Researcher: The target is the flagellar protein FliT from Pseudomonadota: MEQWTQDEAIAFECARECITDLMGIQSGLLCEEENKPNPDQASIDKYKAELSRLVRERTALTVTNQTEIARVRSEYGAMVRAWRASHKAMVQ

The starting nanobody, numbered sequentially along its chain, is: ELQLVESGGGLVQAGGSLTVSCAASGFTFLKDLMGWSRQAPGKERELVALINPFGITKYEDTVKGRFTISRDNAKNTLYLQMNSLKPEDTAMYYCARSDGDEDEWEYWGQGTQVTVSG

Predicted complex (target, then binder):
């Protein structure tokens, strides 16, 4: 009985990590906004909605859906890299 | 292939305002780090503003509070609203894209000239 290979399992965990990284980014943005003297409620609602969406997506991801895993790694990986790059820019 | 076309430059008096825009074709902005750079005669190109896929913006210190970067993903267009312009802001303005881990900026257009008199 062969459901998935080691490479497929690694790809699955990488996709979950990308989602977790985005969840961390959204949670940080939410925390920063909530701690402002005059928080913007529209931004708070947006961050909470995106967090909920990411939780559902991570939960729905299965090791057997390698097409969805590849999409998540590509798209969310790019967003995580863009986040990190924006924090390096204009610091040097 | 990526094409970036800058427009909206011109001559403006000190203290005035101007918006430059960058229209993209051949892709969408949704996942890209985008920015505006400028180059004055005899100087190196410098990044003055950026916006990431999460809508977070950063600005070079000398433009902070005066410039606002934004984008319209539906129109595939990046904007730079420039207020309280100074003669020192005179430069060719370029939009730029970063798609990678190395934070490398790519420039694909000819730029748009902003000249601030007075």
């Amino acid at each position: 009985m062969e459901q998935w290979t080691q490479d497929e399992a690694i790809a699955f965990e990488c996709a979950r990590e990308c989602i977790t990284d985005l969840m961390g980014i959204q949670s940080g943005l939410l925390c920063e906004e909530e701690n402002k003297p005059n928080p913007d409620q529209a931004s708070i609602d947006k961050y909470k909605a995106e967090l909920s969406r990411l939780v559902r997506e991570r939960t729905a991801l299965t090791v057997t859906n390698q097409t969805e895993i590849a999409r998540v790694r590509s798209e969310y990986g790019a967003m995580v890299r863009a986040w990190r790059a924006s924090h390096k820019a204009m610091v040097q | 292939e990526l094409q970036l076309v800058e427009s909206g430059g011109g001559l403006v008096q000190a203290g005035g305002s101007l918006t430059v825009s960058c229209a993209a074709s051949g892709f969408t902005f949704l996942k890209d780090l985008m920015g505006w750079s400028r180059q004055a005669p005899g100087k190196e190109r410098e990044l003055v503003a950026l916006i990431n896929p999460f809508g977070i913006t950063k600005y070079e210190d000398t433009v902070k509070g005066r410039f606002t970067i934004s984008r319209d993903n539906a129109k595939n267009t990046l904007y730079l609203q420039m207020n309280s312009l100074k003669p020192e802001d005179t430069a060719m303005y370029y939009c730029a894209r970063s798609d990678g881990d190395e934070d490398e900026w790519e420039y694909w257009g000819q730029g748009t000239q902003v000249t601030v008199s007075g």

Modeller: Every structure and binding outcome here comes from prediction, with nothing measured.

Researcher: The first variant is K31→V + D103→L. In the binder's CDR1, K31 rests against target E75 and M79, while D103 in CDR3 only grazes target A85, K88 and A89. What happens?

Modeller: The modelled interaction gets stronger, and this variant becomes the parent. V31 keeps the lysine's contacts and adds target A78, while L103 settles against the residues the aspartate grazed. Elsewhere, binder L50 moves from target S86 to V91, binder E60 meets target Q92, and binder L47 leaves target M90. Nonpolar side chains probably suit this alanine-rich surface, though neither edit can be credited alone.

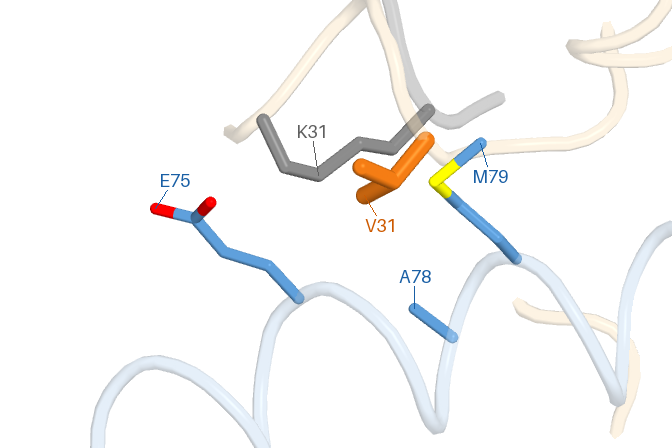
K31→V beside target E75, A78 and M79, with the old side chain gray, the new one orange and target residues blue. The close-ups each come from a single predicted structure, whose polar contacts are dashed; only those that persist from model to model count as bonds in the text.

Researcher: What about L30→R? This CDR1 leucine has no consistent contact with the target.

Modeller: It strengthens the modelled interaction and is carried forward. R30 forms a salt bridge with target E75. It also comes near the positive charge of target R71, but the attraction apparently outweighs that repulsion.

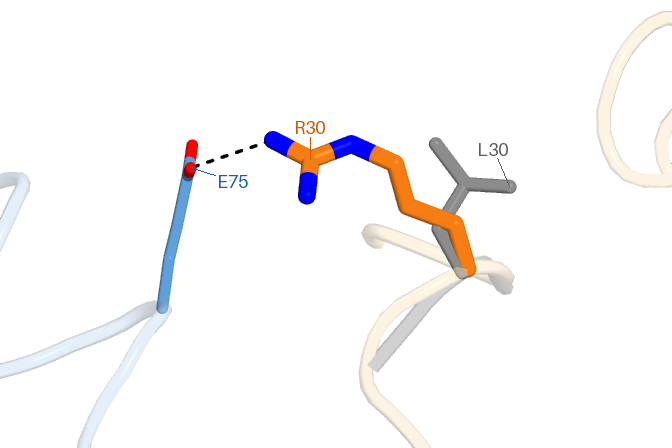
L30→R with target E75.

Researcher: Binder L33, also in CDR1, lies against target A82, A85 and S86. How does L33→Y fare?

Modeller: The modelled interaction gets much weaker, so the parent stays. The variant has no reliable placement on the target. Those small target residues leave the helix backbone close to the binder, and a tyrosine ring probably lacks room.

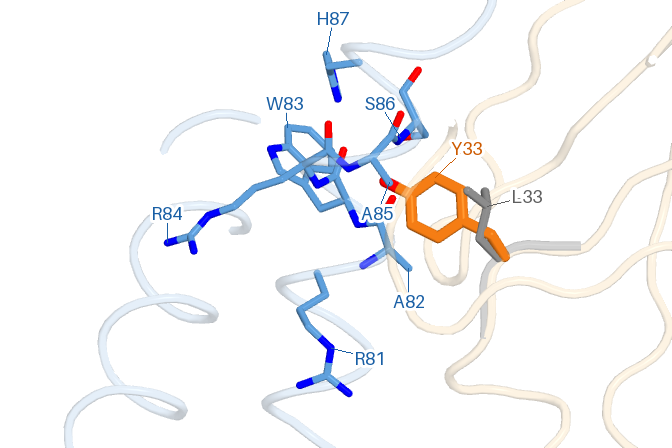
L33→Y overlaid on the parent's pose, with target residues R81 to H87.

Researcher: In CDR2, N52 touches target S86 and hydrogen bonds to it. What does N52→Y do?

Modeller: It greatly weakens the modelled interaction and is dropped. No bound arrangement is predicted with confidence. Tyrosine can form hydrogen bonds too, but its hydroxyl sits much farther out, so it likely loses the short link to the serine while crowding the helix.

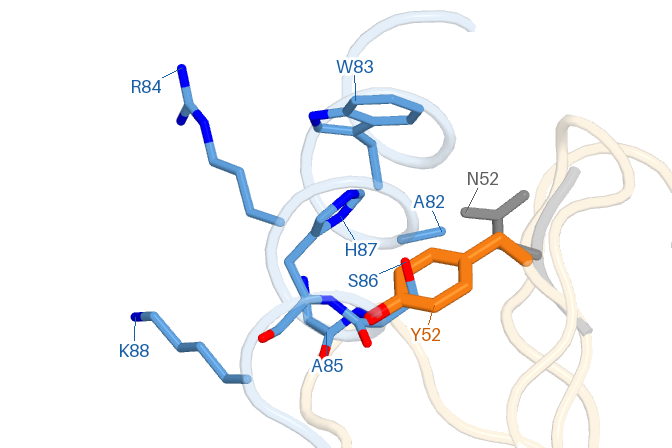
N52→Y overlaid on the parent's pose, with target residues A82 to K88.

Researcher: And D101→S, where the CDR3 aspartate leans on target R81?

Modeller: The modelled interaction is essentially unchanged, and the parent keeps D101. The serine only brushes R81, while binder L103 regains a contact with target A85 that lapsed when R30 came in. In this parent, the aspartate's charge seems to matter little.

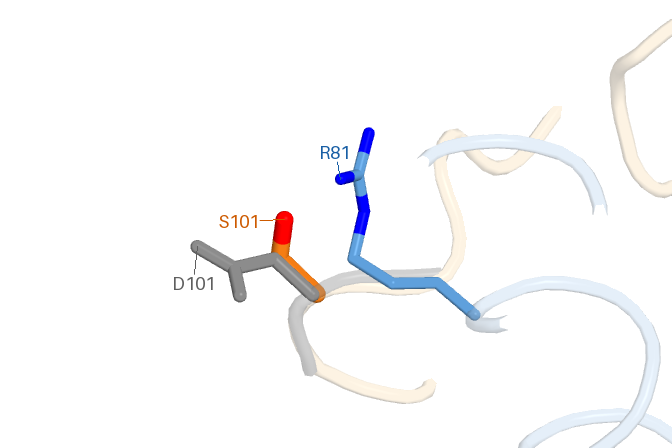
D101→S with target R81.

Researcher: P53 in CDR2 sits against target M79 and A82. What follows from P53→G?

Modeller: A far weaker modelled interaction, so proline stays. The binder's position becomes uncertain. Glycine removes the ring that touches the helix and frees a backbone that proline restrains, and either change could explain the loss.

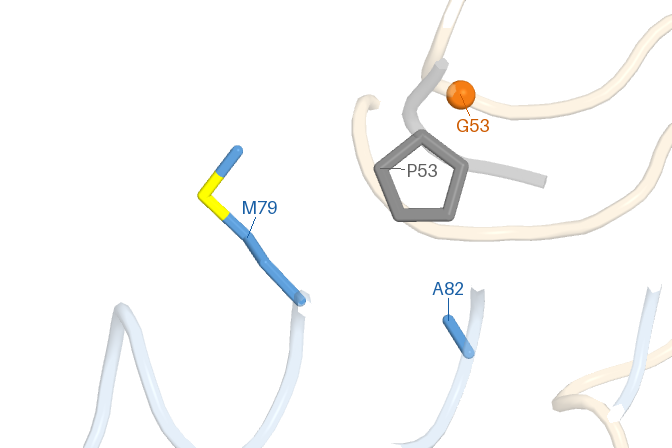
P53→G with target M79 and A82.

Researcher: Take L33→G + D101→Q. The leucine covers target A82, A85 and S86, and the aspartate touches target R81.

Modeller: Together they make the modelled interaction much weaker, and neither is kept. There is no dependable complex to read contacts from. Since serine is tolerated at binder position 101, I suspect the gap left by removing the leucine, but this pair cannot establish that.

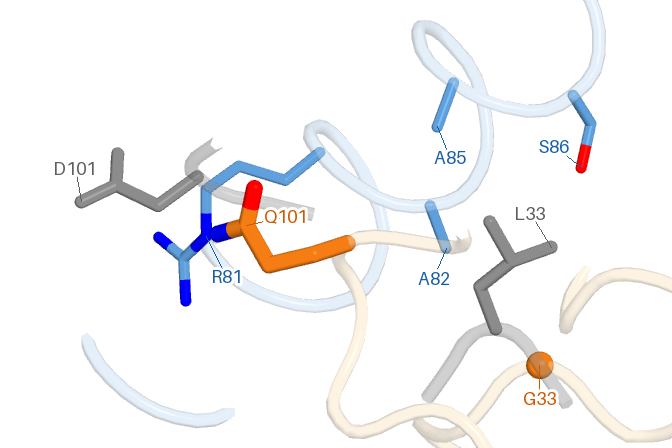
L33→G + D101→Q with target R81, A82, A85 and S86.

Researcher: How about P53→W + L103→V? In the parent, the proline contacts target M79 and A82, and the leucine contacts target A89.

Modeller: The modelled interaction weakens sharply, leaving the parent in place. The prediction cannot settle on a binding position. Tryptophan may be too bulky for the proline's space, and valine may shorten CDR3's reach, though their effects are not separated.

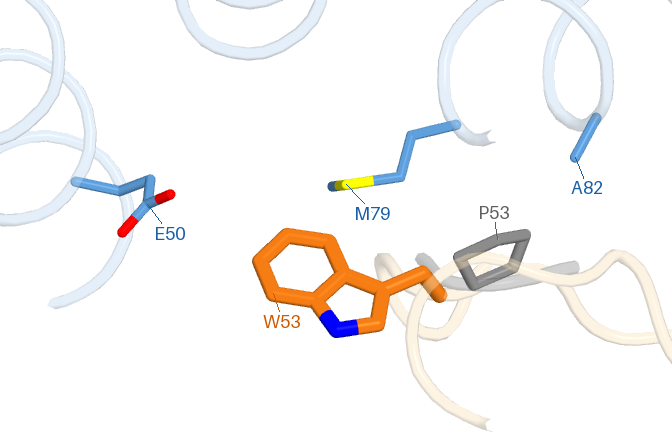
P53→W with target E50, M79 and A82.

Researcher: What if P53→V alone replaces the ring lying against target M79 and A82?

Modeller: The modelled interaction is again much weaker, and the edit is discarded. No trustworthy placement emerges, although valine is nonpolar and close to proline in size. With glycine also failing, this suggests that CDR2 depends on proline's particular shape and backbone constraint.

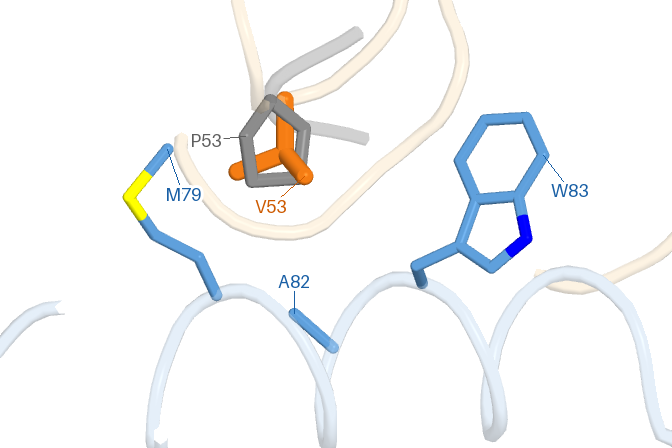
P53→V with target M79, A82 and W83.

Researcher: Next is R30→L + L50→Y. The arginine pairs with target E75 near R71, and in this parent L50 of CDR2 touches target S86.

Modeller: This gives a far weaker modelled interaction, so the parent stands. The binder cannot be placed with confidence. Reverting R30 removes its salt bridge, but the earlier parent with L30 still forms a predicted complex and differs from this variant only at position 50. That implicates the tyrosine, perhaps through crowding near target S86.

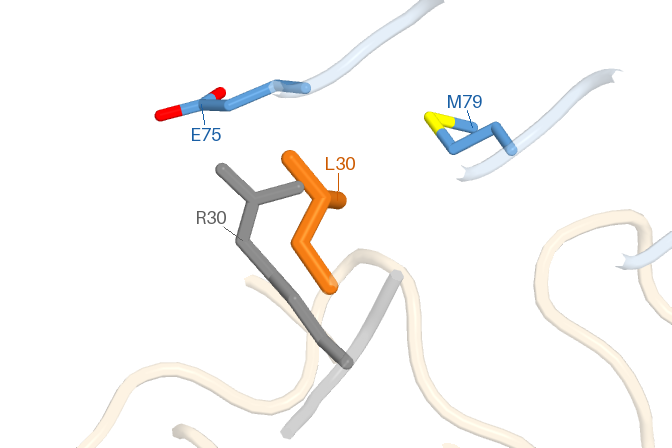
R30→L with target E75 and M79.

Researcher: D99 in CDR3 makes a backbone hydrogen bond to target R81. What comes of D99→E?

Modeller: The modelled interaction gets stronger, making this the new parent. E99 itself has no lasting target contact. Elsewhere, binder L47, I56 and K58 gain contacts with target V91, L29 and Q92 respectively, while K58 loses a hydrogen bond to the backbone of target H87. The binder may sit a little differently, but the glutamate's own contacts do not explain the gain.

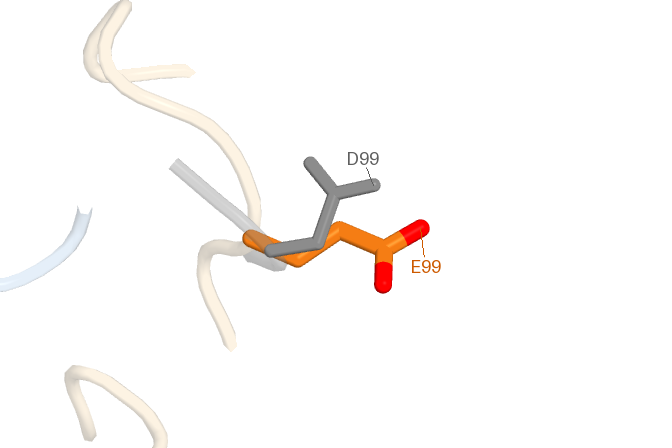
D99→E, with no target residue near enough to be drawn.

Researcher: Consider L33→I + D101→T. L33 still meets target A82, A85 and S86. D101 now touches target R81 and R84 and makes a backbone hydrogen bond to target K88.

Modeller: The modelled interaction becomes much weaker, and both edits are dropped. I33 keeps the leucine's partners, but T101 retains only R81. Binder L47 loses target V91, and binder K58 trades target V91 and Q92 for M90. Both new side chains branch next to the backbone, which might shift the fit, but this variant alone cannot apportion the loss.

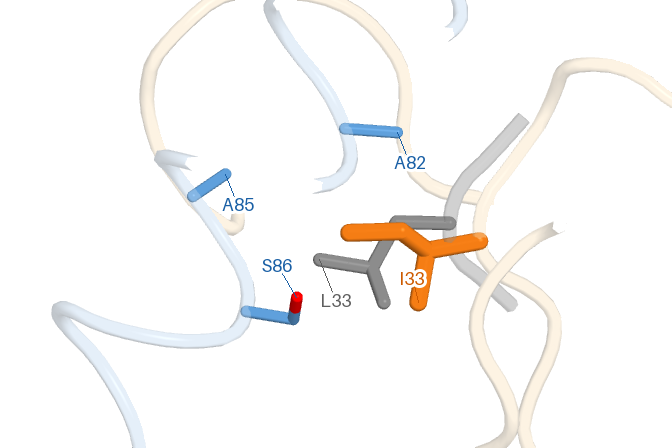
L33→I with target A82, A85 and S86.

Researcher: And L33→F, at that same contact with target A82, A85 and S86?

Modeller: Phenylalanine weakens the modelled interaction greatly, so leucine remains. No convincing complex is predicted. Because phenylalanine lacks tyrosine's hydroxyl and fares similarly, the bulky, rigid ring is the likely problem for both.

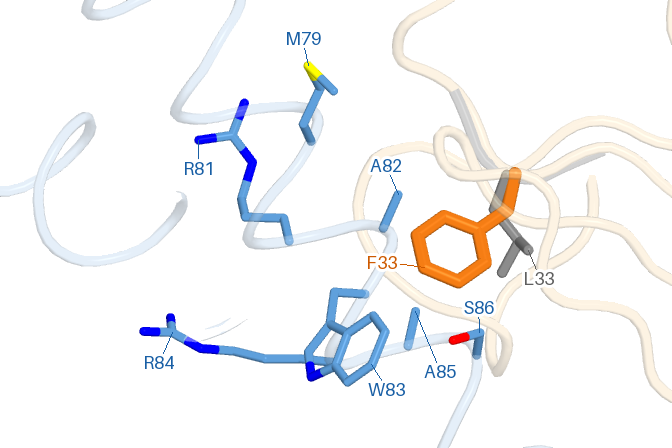
L33→F overlaid on the parent's pose, with target M79 and R81 to S86.

Researcher: What about V31→I + E102→Y? The valine touches target E75, A78 and M79, and E102 in CDR3 forms a salt bridge with target K88.

Modeller: The pair leaves the modelled interaction far weaker and is not adopted. I31 keeps the valine's contacts, whereas Y102 finds no stable partner. Binder K58 regains the backbone of target H87 but leaves target V91, and binder Y59 and K64 lose hydrogen bonds to the backbone of target Q92. The missing salt bridge is a plausible cause, although extra bulk at position 31 could contribute.

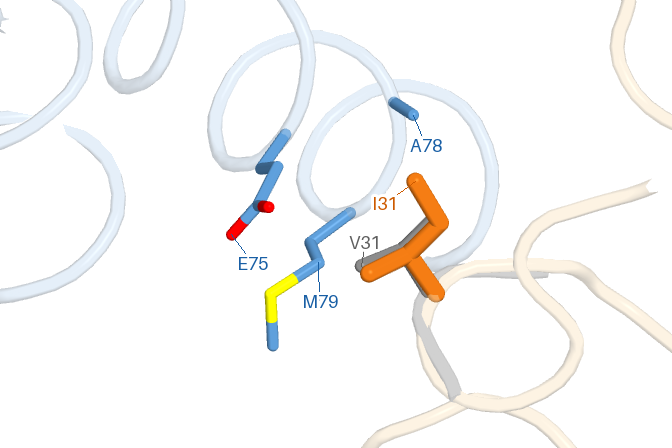
V31→I with target E75, A78 and M79.

Researcher: I56 in CDR2 rests on target L29. How does I56→L compare?

Modeller: The modelled interaction holds about level, and the parent keeps isoleucine. L56 gives up target L29 and only skims target S86 and H87, so that particular nonpolar contact appears dispensable.

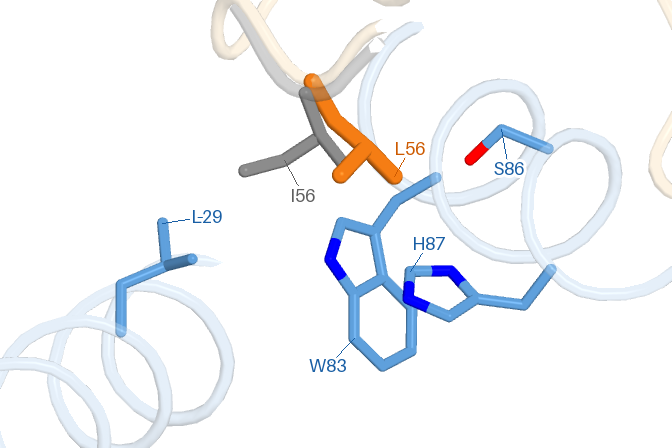
I56→L with target L29, W83, S86 and H87.

Researcher: What does L33→Y do in the current parent, which carries E99? The leucine's partners are still target A82, A85 and S86.

Modeller: As before, the modelled interaction gets much weaker and the edit is rejected. The binding position is unresolved, suggesting that whatever E99 changes, it opens no room for a ring here.

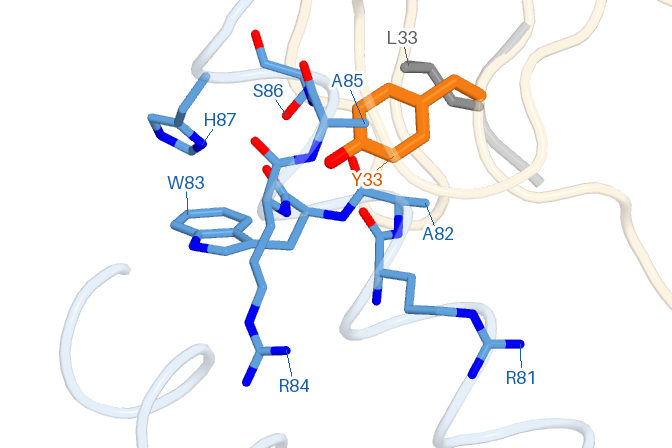
L33→Y overlaid on the parent's pose, with target residues R81 to H87.

Researcher: And L33→I by itself, facing target A82, A85 and S86?

Modeller: The modelled interaction is weaker, so the parent is retained. Isoleucine touches the same residues, yet binder L47 and K58 lose target V91, and binder Y59 loses its backbone hydrogen bond with target Q92. Moving the branch point may nudge the binder enough to loosen those contacts. The loss is smaller than with L33→I + D101→T, which suggests that threonine adds its own cost in that pair.

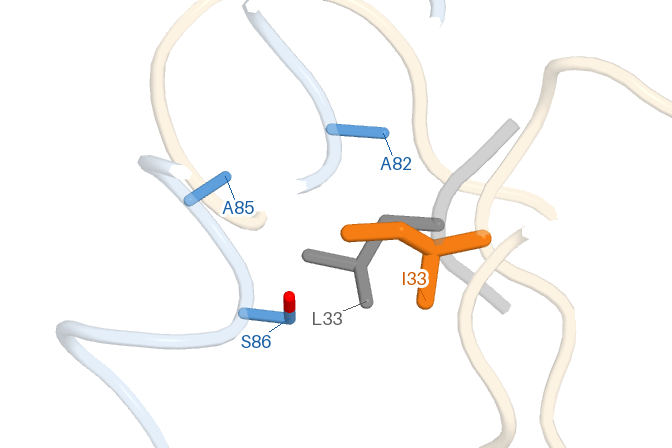
L33→I with target A82, A85 and S86.

Researcher: How does I56→K + G100→Q fare? The isoleucine contacts target L29, while G100 in CDR3 lightly brushes target R81, A82 and A85.

Modeller: It weakens the modelled interaction, and neither edit goes forward. K56 makes a salt bridge with target E32, and Q100 just reaches target R81. Binder K58 gains hydrogen bonds to the backbone of target H87 and A89, but binder K58 and Y59 lose their links to target Q92, and binder L47 leaves target V91. Those losses may outweigh the new polar contacts, and either edit could be responsible.

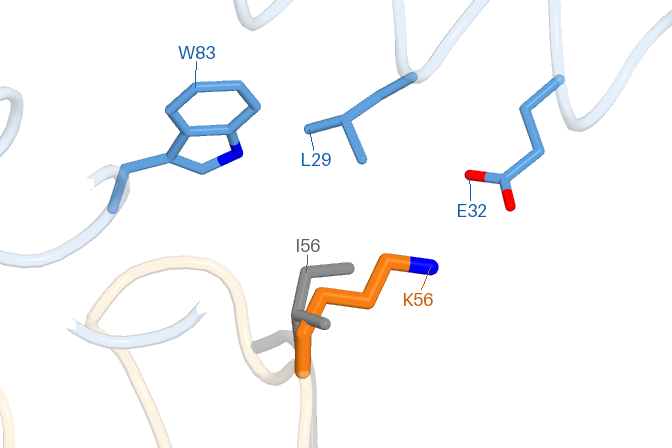
I56→K with target L29, E32 and W83.

Researcher: K58 in CDR2 hydrogen bonds to the backbone of target S86 and lies along target V91 and Q92. What happens with K58→T?

Modeller: The modelled interaction gets weaker, so lysine stays. T58 makes only glancing contact with target M90. Binder L47 loses target V91, and binder Y59 and K64 lose their hydrogen bonds to target Q92. Threonine is probably too short to reach the helix while supporting the loop that follows it.

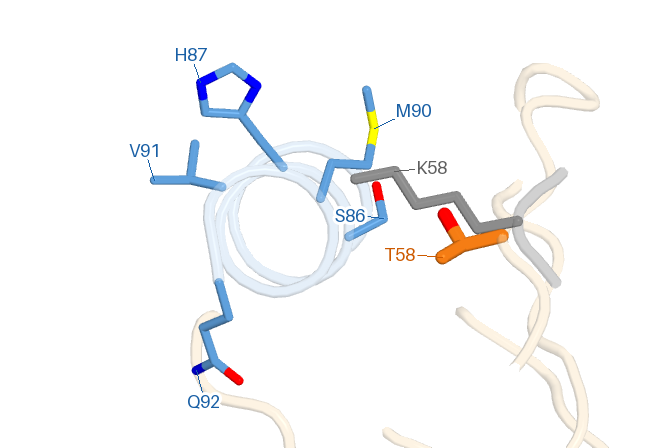
K58→T with target S86, H87, M90, V91 and Q92.

Researcher: Which design comes out best overall?

Modeller: The one carrying L30→R + K31→V + D99→E + D103→L. Its modelled interaction is much stronger than the starting design's, and its interface is predicted with confidence. Its sequence is: ELQLVESGGGLVQAGGSLTVSCAASGFTFRVDLMGWSRQAPGKERELVALINPFGITKYEDTVKGRFTISRDNAKNTLYLQMNSLKPEDTAMYYCARSEGDELEWEYWGQGTQVTVSG

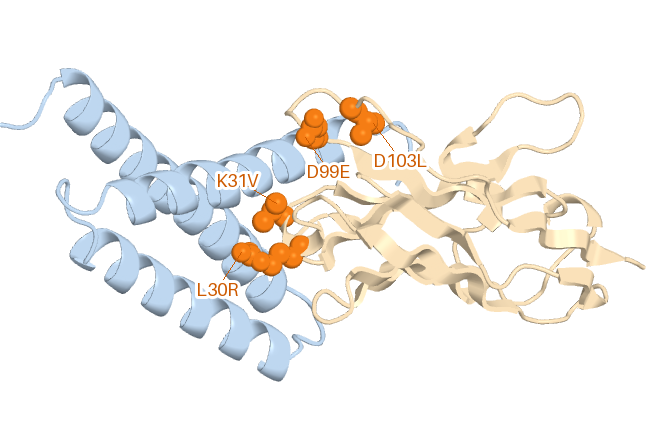
The whole final complex, with the target pale blue, the binder pale orange and the side chains that differ from the start as orange spheres.

Researcher: So what does this target want from a binder?

Modeller: The predictions favor a close fit along the target helix from E75 to K88. On the binder, that means leucine at 33, proline at 53 and a short hydrogen-bonding asparagine at 52. Nonpolar V31 and L103 are favored as a pair. Binder F54 covers target L22, I25, L29, M79 and W83, so an aromatic ring looks well suited there, though no variant tests it.

Around that core, the favored design pairs binder R30 with target E75 and binder E102 with target K88. A long lysine at 58, together with binder Y59 and framework L47 and K64, holds the target's end at V91 and Q92. Glutamate is preferred to aspartate at binder position 99, for unclear reasons.

The predictions argue against aromatic rings at binder positions 33, 50 and 52, replacing P53, and shortening K58. Even isoleucine at 33 carries a predicted cost, and a new salt bridge may not pay off if the hold on the target's end loosens.